Researcher: The target is the bacterial tartrate dehydratase beta subunit/fumarate hydratase class I: MTEQRRLSLPLNRDELKTLAMGDACLLTGTMYMLRDAGHIRLLAELHEQGSLPYGLDGQAIFYAGPTPPSAGRPFGAVGPTTASRMDFAAPELYHAGIAATLGKGVRSDEVRQACIDTGSVYFVTTGGAAALLAKCVTSGEVVAYDDLGTEALRRIEVVDFPAFVGIDTAGACIYD

The starting nanobody, numbered sequentially, is: EVQLVESGGGLVQAGGSLRLSCVASGIGSGTYFMAWYRQPPGNERDWVATILFDLTDYADSVKGRFTVSRDNAKNTLYLQMNSLEPEDTATYYCWDEIREIWGQGTLVTVSS

Predicted complex (target, then binder):
Amino acid sequence: MTEQRRLSLPLNRDELKTLAMGDACLLTGTMYMLRDAGHIRLLAELHEQGSLPYGLDGQAIFYAGPTPPSAGRPFGAVGPTTASRMDFAAPELYHAGIAATLGKGVRSDEVRQACIDTGSVYFVTTGGAAALLAKCVTSGEVVAYDDLGTEALRRIEVVDFPAFVGIDTAGACIYD
Amino acid sequence: EVQLVESGGGLVQAGGSLRLSCVASGIGSGTYFMAWYRQPPGNERDWVATILFDLTDYADSVKGRFTVSRDNAKNTLYLQMNSLEPEDTATYYCWDEIREIWGQGTLVTVSS
């Protein structure tokens, strides 16, 4: 289906199964921002303790870093980064319980397979919307790795945050 | 396969109005995350407007004169261009932000 979907975060596995590649979604609720260096830290902690830290089980990770606050908003822009840079980590994070990731561009076959194996999704957007995406973010706070600056783990609140299903739970991919 | 086809270009007098259409065909989300660009003769493509769901943004040179909109039932993106100036002369292209594909373009000529 290619209808507009309004979805509450966090998404559960039953809801994820209803999403089809190409679906246009508006997400409301809590999700997390994390970039390259933060993923290295997160994997190390996952390996040490055997489970996702910081309440990440069942949550969504948005591959982005913020710019300074602007116009009363917590961030001036929230531009997604190239998702394939996180492919080294994503399959393991999906298998550990991450329900969704959001970024731009193609993913590896290993990420696609992890979405199938775990009933998870990959949402796409582009950097051309960074200022528009920031309008959807109502709050944000660093929850870990604050020495990494813009690559720290952040919890953000979003309202009607636009996202498009890039890989669905059956492994169908918008780029195929 | 997604294809984008622009139409509605033509010759118009300065101060006039024109409405461009971009019909998206194929499988997927249609026109939710789309943009208009324009290429003046002998120049690079310049961003004109973006639409993402109900959010819109415009280049300063066209704010207040151009309006982007869509009709999802028809998988069609529109650009309403009012108060046209000779500097608006260009080939206008639609762009699918998600799939990163261009349309073929439609020529707009604004005479003084």

Modeller: Every structure and binding effect discussed here is predicted, not measured.

Researcher: What does I98F do in the binder's CDR3?

Modeller: It is predicted to destabilize the complex. The ring keeps isoleucine's contacts with target V124 and F164 and adds I174, but binder F33 and L52 lose F164, and binder E97 loses its hydrogen bond to target T126. The extra bulk may displace its neighbours.

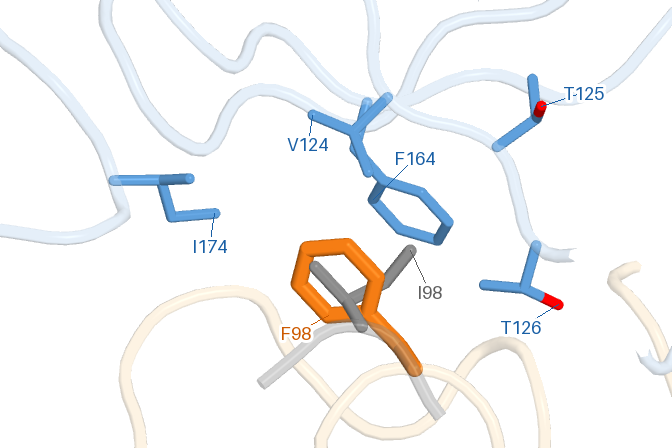
I98F beside target V124, F164 and I174, with the old side chain gray, the new one orange and target residues blue. The close-ups each come from a single predicted structure, whose polar contacts are dashed; some don't hold up in repeat predictions, and the text doesn't count them.

Researcher: And D57K, in CDR2?

Modeller: I expect a weaker binder. Aspartate rests against target L132, but the charge-reversed mutant cannot be placed reliably, so contacts offer no explanation.

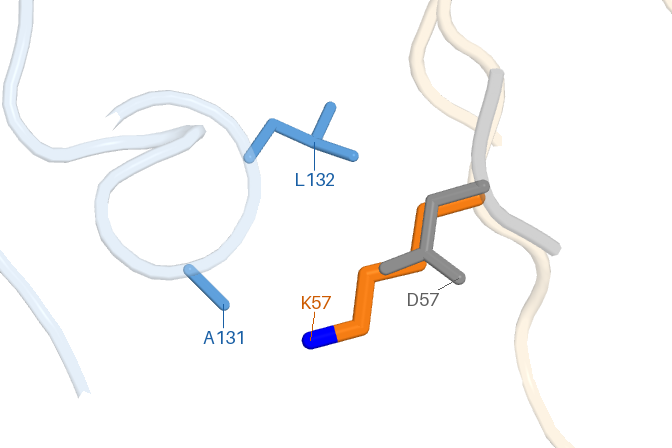
D57K with target A131 and L132.

Researcher: What about shortening a CDR2 side chain with L52V?

Modeller: That is predicted to stabilize the complex, making it the incumbent, the design we build on. Valine keeps target L132 and P162 but gives up F164. Binder F33 trades target A129 for P162, binder I98 gains T125, and binder F53 loses F164. These mixed shifts leave the cause unclear.

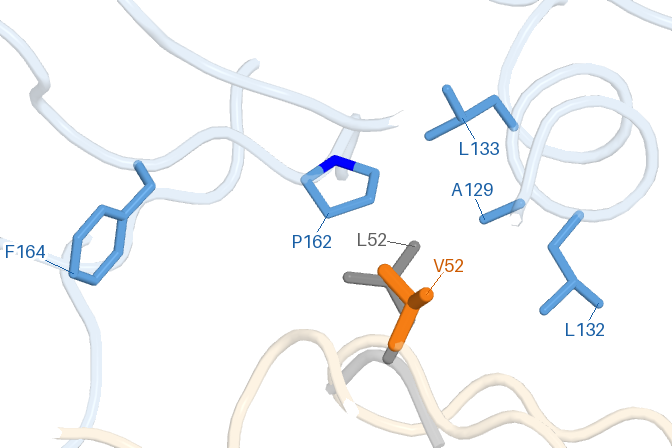
L52V among target L132, P162 and F164.

Researcher: Suppose L55F and D57V in CDR2 join E97N and R99I in CDR3.

Modeller: Together they are predicted to destabilize the complex. Both CDR2 positions still touch target L132, and I99 settles against target I174, but N97 lacks glutamate's hydrogen bond to target T126. Binder I98 exchanges packing on T125 for a backbone hydrogen bond to Y175. No single mutation can be blamed.

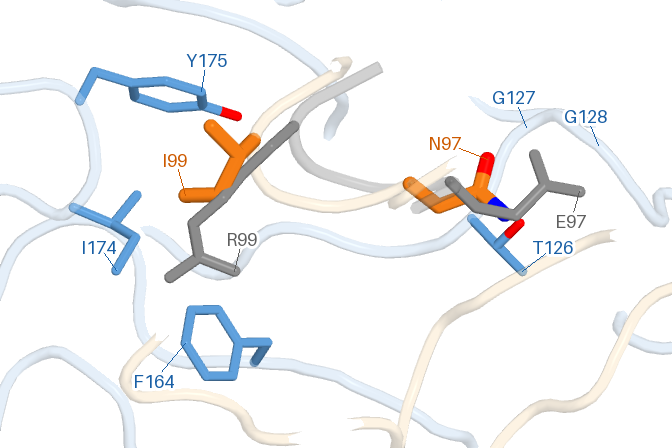
E97N and R99I near target T126, I174 and Y175.

Researcher: Does adding a hydroxyl in CDR2, F53Y, matter?

Modeller: Predicted stability is essentially unchanged, so the incumbent keeps phenylalanine. Tyrosine covers the same patch, including target A24, L26 and P162, and hydrogen-bonds to the backbone of C25 and A163. Those bonds may only repay the cost of taking the hydroxyl out of water.

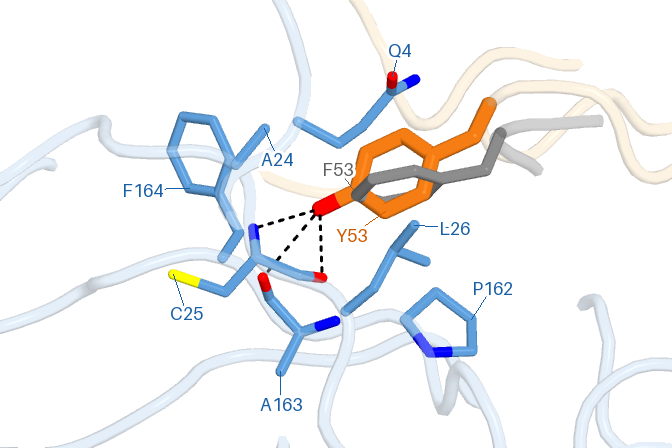
F53Y beside target C25, L26 and A163.

Researcher: How about G28I in CDR1 with V52L, T56L and D57K in CDR2?

Modeller: This mutant is expected to be a much weaker binder. In the incumbent, V52 and D57 contact target L132, T56 grazes it, and G28 has no steady partner. The mutant's binding arrangement is too uncertain to interpret. D57K is a suspect, given its result alone.

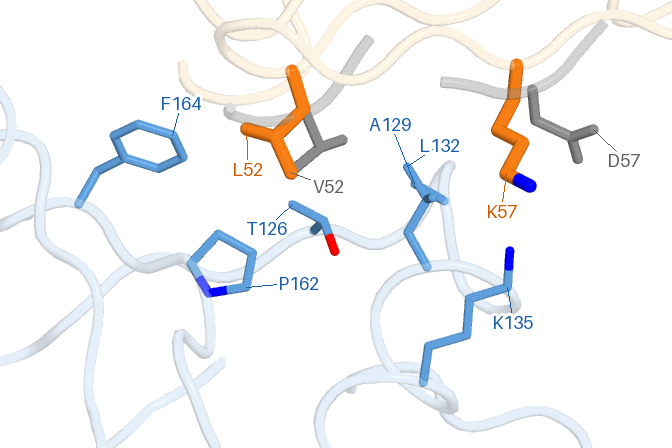
V52L and D57K with target L132, K135 and P162.

Researcher: And Y32N, F53V, L55I and E97Y, across all three loops?

Modeller: They are predicted to destabilize the complex greatly. On the target, position 32 loses Q4 and a hydrogen bond to the E3 backbone, while position 53 loses A24, C25 and P162. I55 retains target L132, and Y97 spreads onto G128 and A129 but forfeits the T126 hydrogen bond. Shrinking two aromatics plausibly costs more than a new salt bridge from binder D54 to target R6 returns.

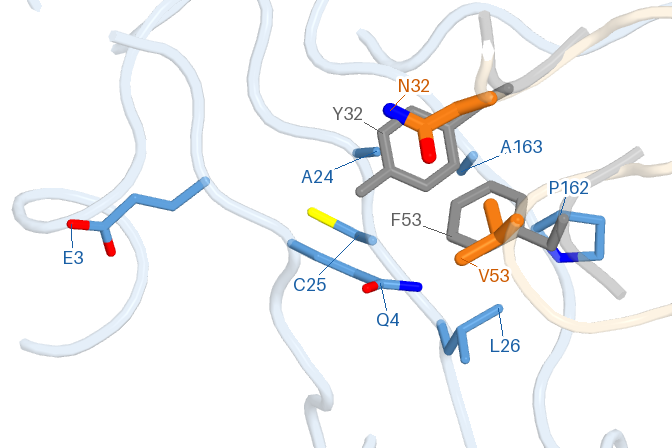
F53V and Y32N near target E3, Q4, A24 and L26.

Researcher: What happens with G28P and S29T in CDR1, plus V52L and E97L?

Modeller: A stronger binder is expected, and all four carry forward. Positions 28 and 29, previously without steady partners, now meet target I174 and F164 respectively. L52 adds target T126, A129 and L133 to valine's contacts. L97 lies against target T126 and G128, hydrogen-bonding to T126 through its own backbone. Broader nonpolar contact may explain the gain, but leucine 52 cannot claim it, having lost to valine when compared alone.

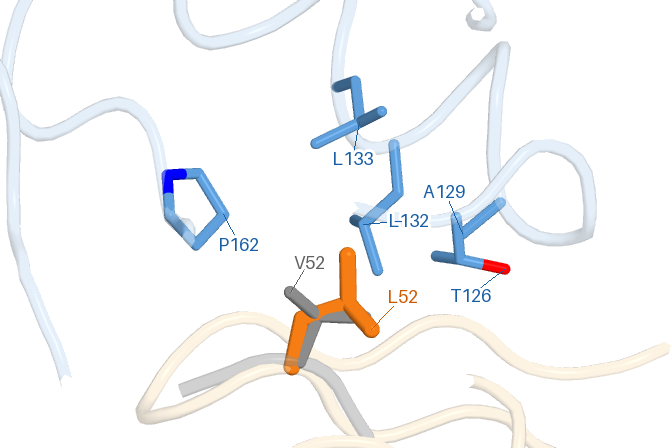
V52L among target T126, A129, L132, L133 and P162.

Researcher: What of T50N with L52Y, in CDR2?

Modeller: The pair is predicted to destabilize the complex severely. N50 leaves target L132 for a hydrogen bond to the G128 backbone, while Y52 bonds to target T125 but loses L133. Binder F33 and L55 also shed contacts. New polar bonds seem a poor exchange for packing on this hydrophobic helix.

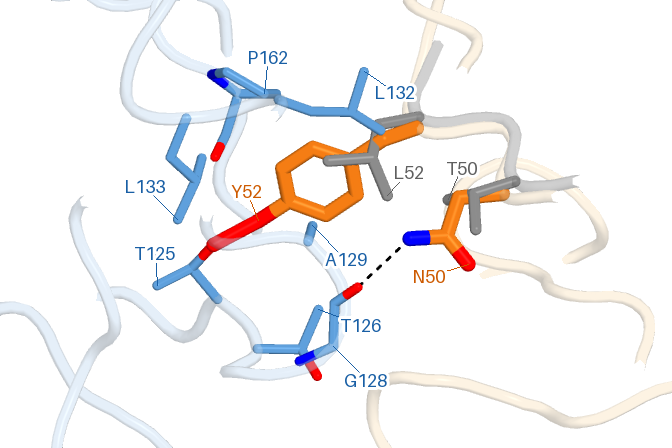
L52Y and T50N near target T125, G128, L132 and L133.

Researcher: How does R99F fare in CDR3?

Modeller: It is predicted to stabilize the complex and joins the incumbent. Arginine hydrogen-bonds to the backbone of target I174, whereas phenylalanine lies against both I174 and Y175. A ring probably suits those large, mostly nonpolar side chains better than a flexible, charged group does.

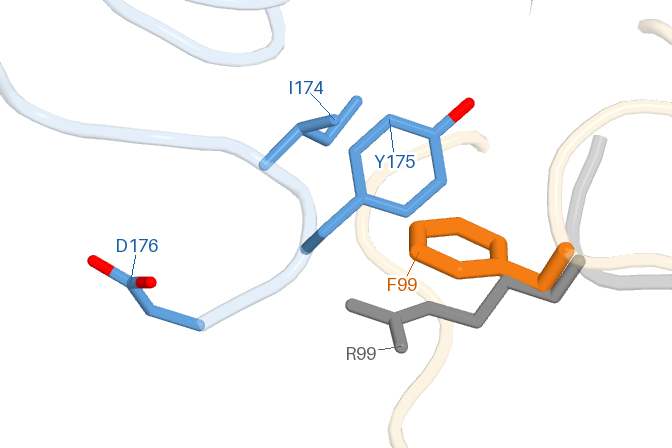
R99F beside target I174 and Y175.

Researcher: And T29G in CDR1 with T50V in CDR2?

Modeller: Expect a weaker binder. Position 29 loses target F164 and only brushes T2, G22 and A24, while position 50 loosens its hold on L132. Binder Y32 and F53 also lose F164. Glycine may slacken the loop, though its effect is not isolated.

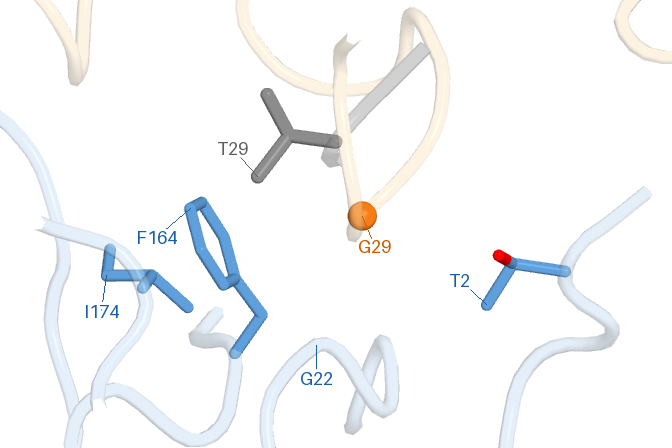
T29G with target T2, G22 and F164.

Researcher: What if Y32R and F53M replace aromatics in CDR1 and CDR2?

Modeller: The combination is predicted to stabilize the complex, and both are kept. R32 preserves tyrosine's contacts with target T2, A24 and F164 and adds a hydrogen bond to Q4. M53 keeps phenylalanine's partners and adds target C25 and A163, perhaps because it can bend to fit the strands. Binder D54 and framework R70 also bond to Q4, and D54 forms a salt bridge with target R6. The credit belongs to the pair.

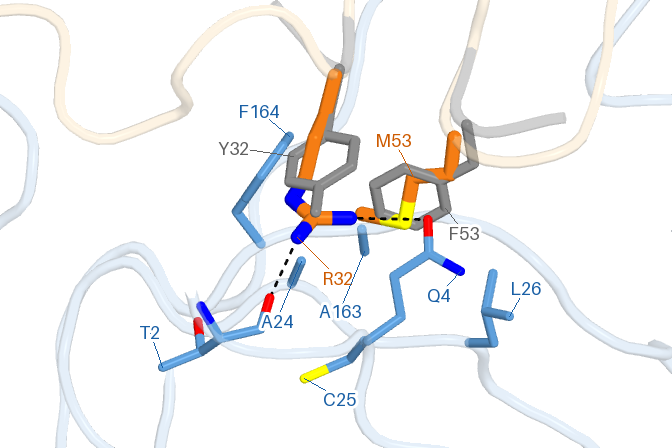
F53M and Y32R among target T2, Q4, C25 and A163.

Researcher: What does L55F do by itself in CDR2?

Modeller: It is expected to make a far weaker binder. The ring keeps leucine's partners, target L132 and P162, and reaches C136 and D160, but binder T50 loses L132. Crowding, or a ring beside a charged aspartate, may contribute, though the contacts hardly explain so large a drop.

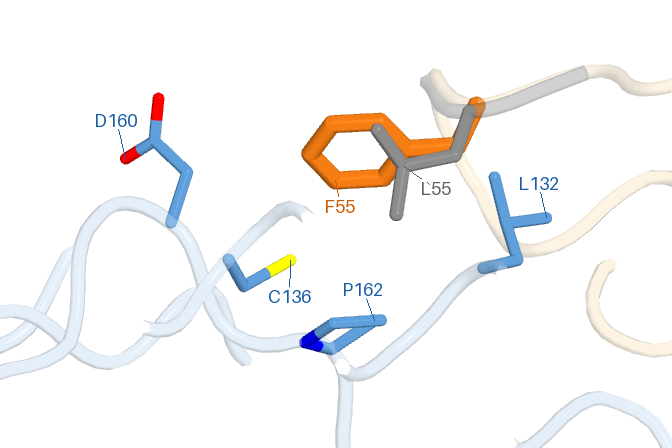
L55F near target L132, C136, D160 and P162.

Researcher: And F99L, in CDR3?

Modeller: That is predicted to destabilize the complex. Leucine holds target Y175 but loses I174, suggesting it lacks the ring's breadth to span both.

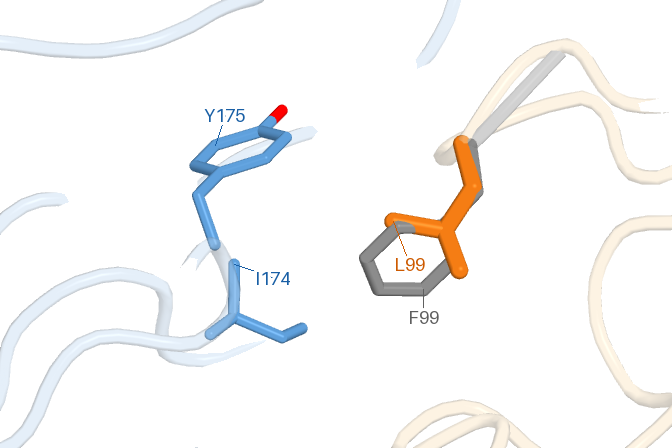
F99L beside target I174 and Y175.

Researcher: How about M53W, in CDR2?

Modeller: A weaker binder is expected. Despite its size, tryptophan loses methionine's contacts with target A163 and F164. Binder D54 loses its links to Q4 and R6, and binder L55 leaves P162, as though the rigid ring pushes the loop aside.

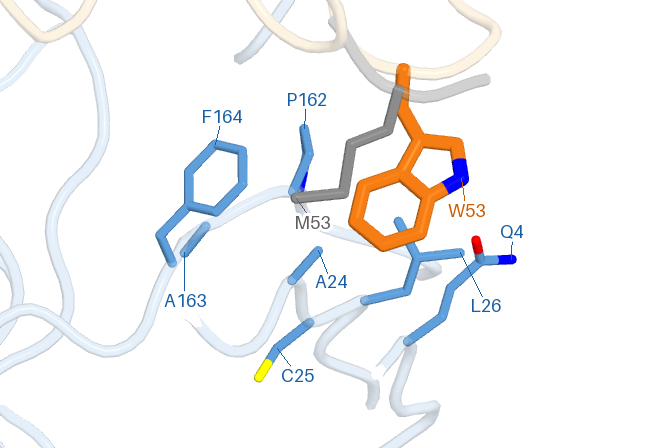
M53W among target Q4, P162, A163 and F164.

Researcher: Which design comes out best?

Modeller: The incumbent carrying G28P, S29T, Y32R, F53M, E97L and R99F, with leucine restored at 52. It is expected to be a much stronger binder than the starting nanobody, and its interface is confidently modelled.

Its sequence is: EVQLVESGGGLVQAGGSLRLSCVASGIPTGTRFMAWYRQPPGNERDWVATILMDLTDYADSVKGRFTVSRDNAKNTLYLQMNSLEPEDTATYYCWDLIFEIWGQGTLVTVSS

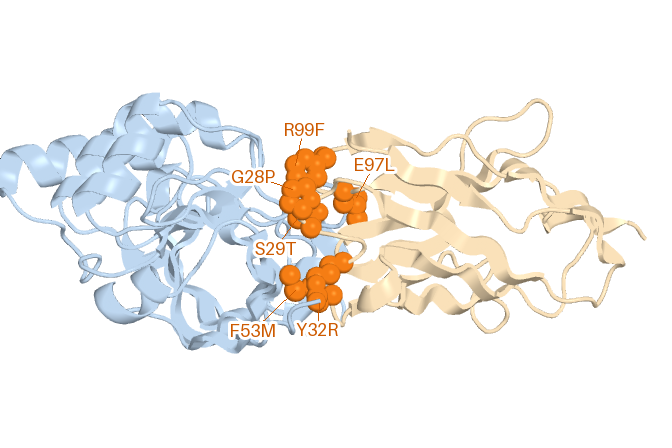
The final complex, with the target pale blue, the binder pale orange and side chains differing from the start as orange spheres.

Researcher: So what does this target want from a binder?

Modeller: The predictions favor fitted nonpolar packing with a polar edge. Binder T50, L52, L55 and D57 cover the target helix around L132, with valine also workable at 52 in the starting background. Binder T29, F33, M53 and I98 gather around target F164, binder L97 meets the T126 loop, and an aromatic at 99 spans target I174 and Y175. At the edge, binder R32, D54 and R70 offer polar partners to target Q4, with D54 also pairing with R6.

They disfavor phenylalanine at binder positions 55 and 98, tryptophan at 53 and lysine at 57, along with combinations that shrink 32 and 53 or trade packing at 50 and 52 for hydrogen bonds.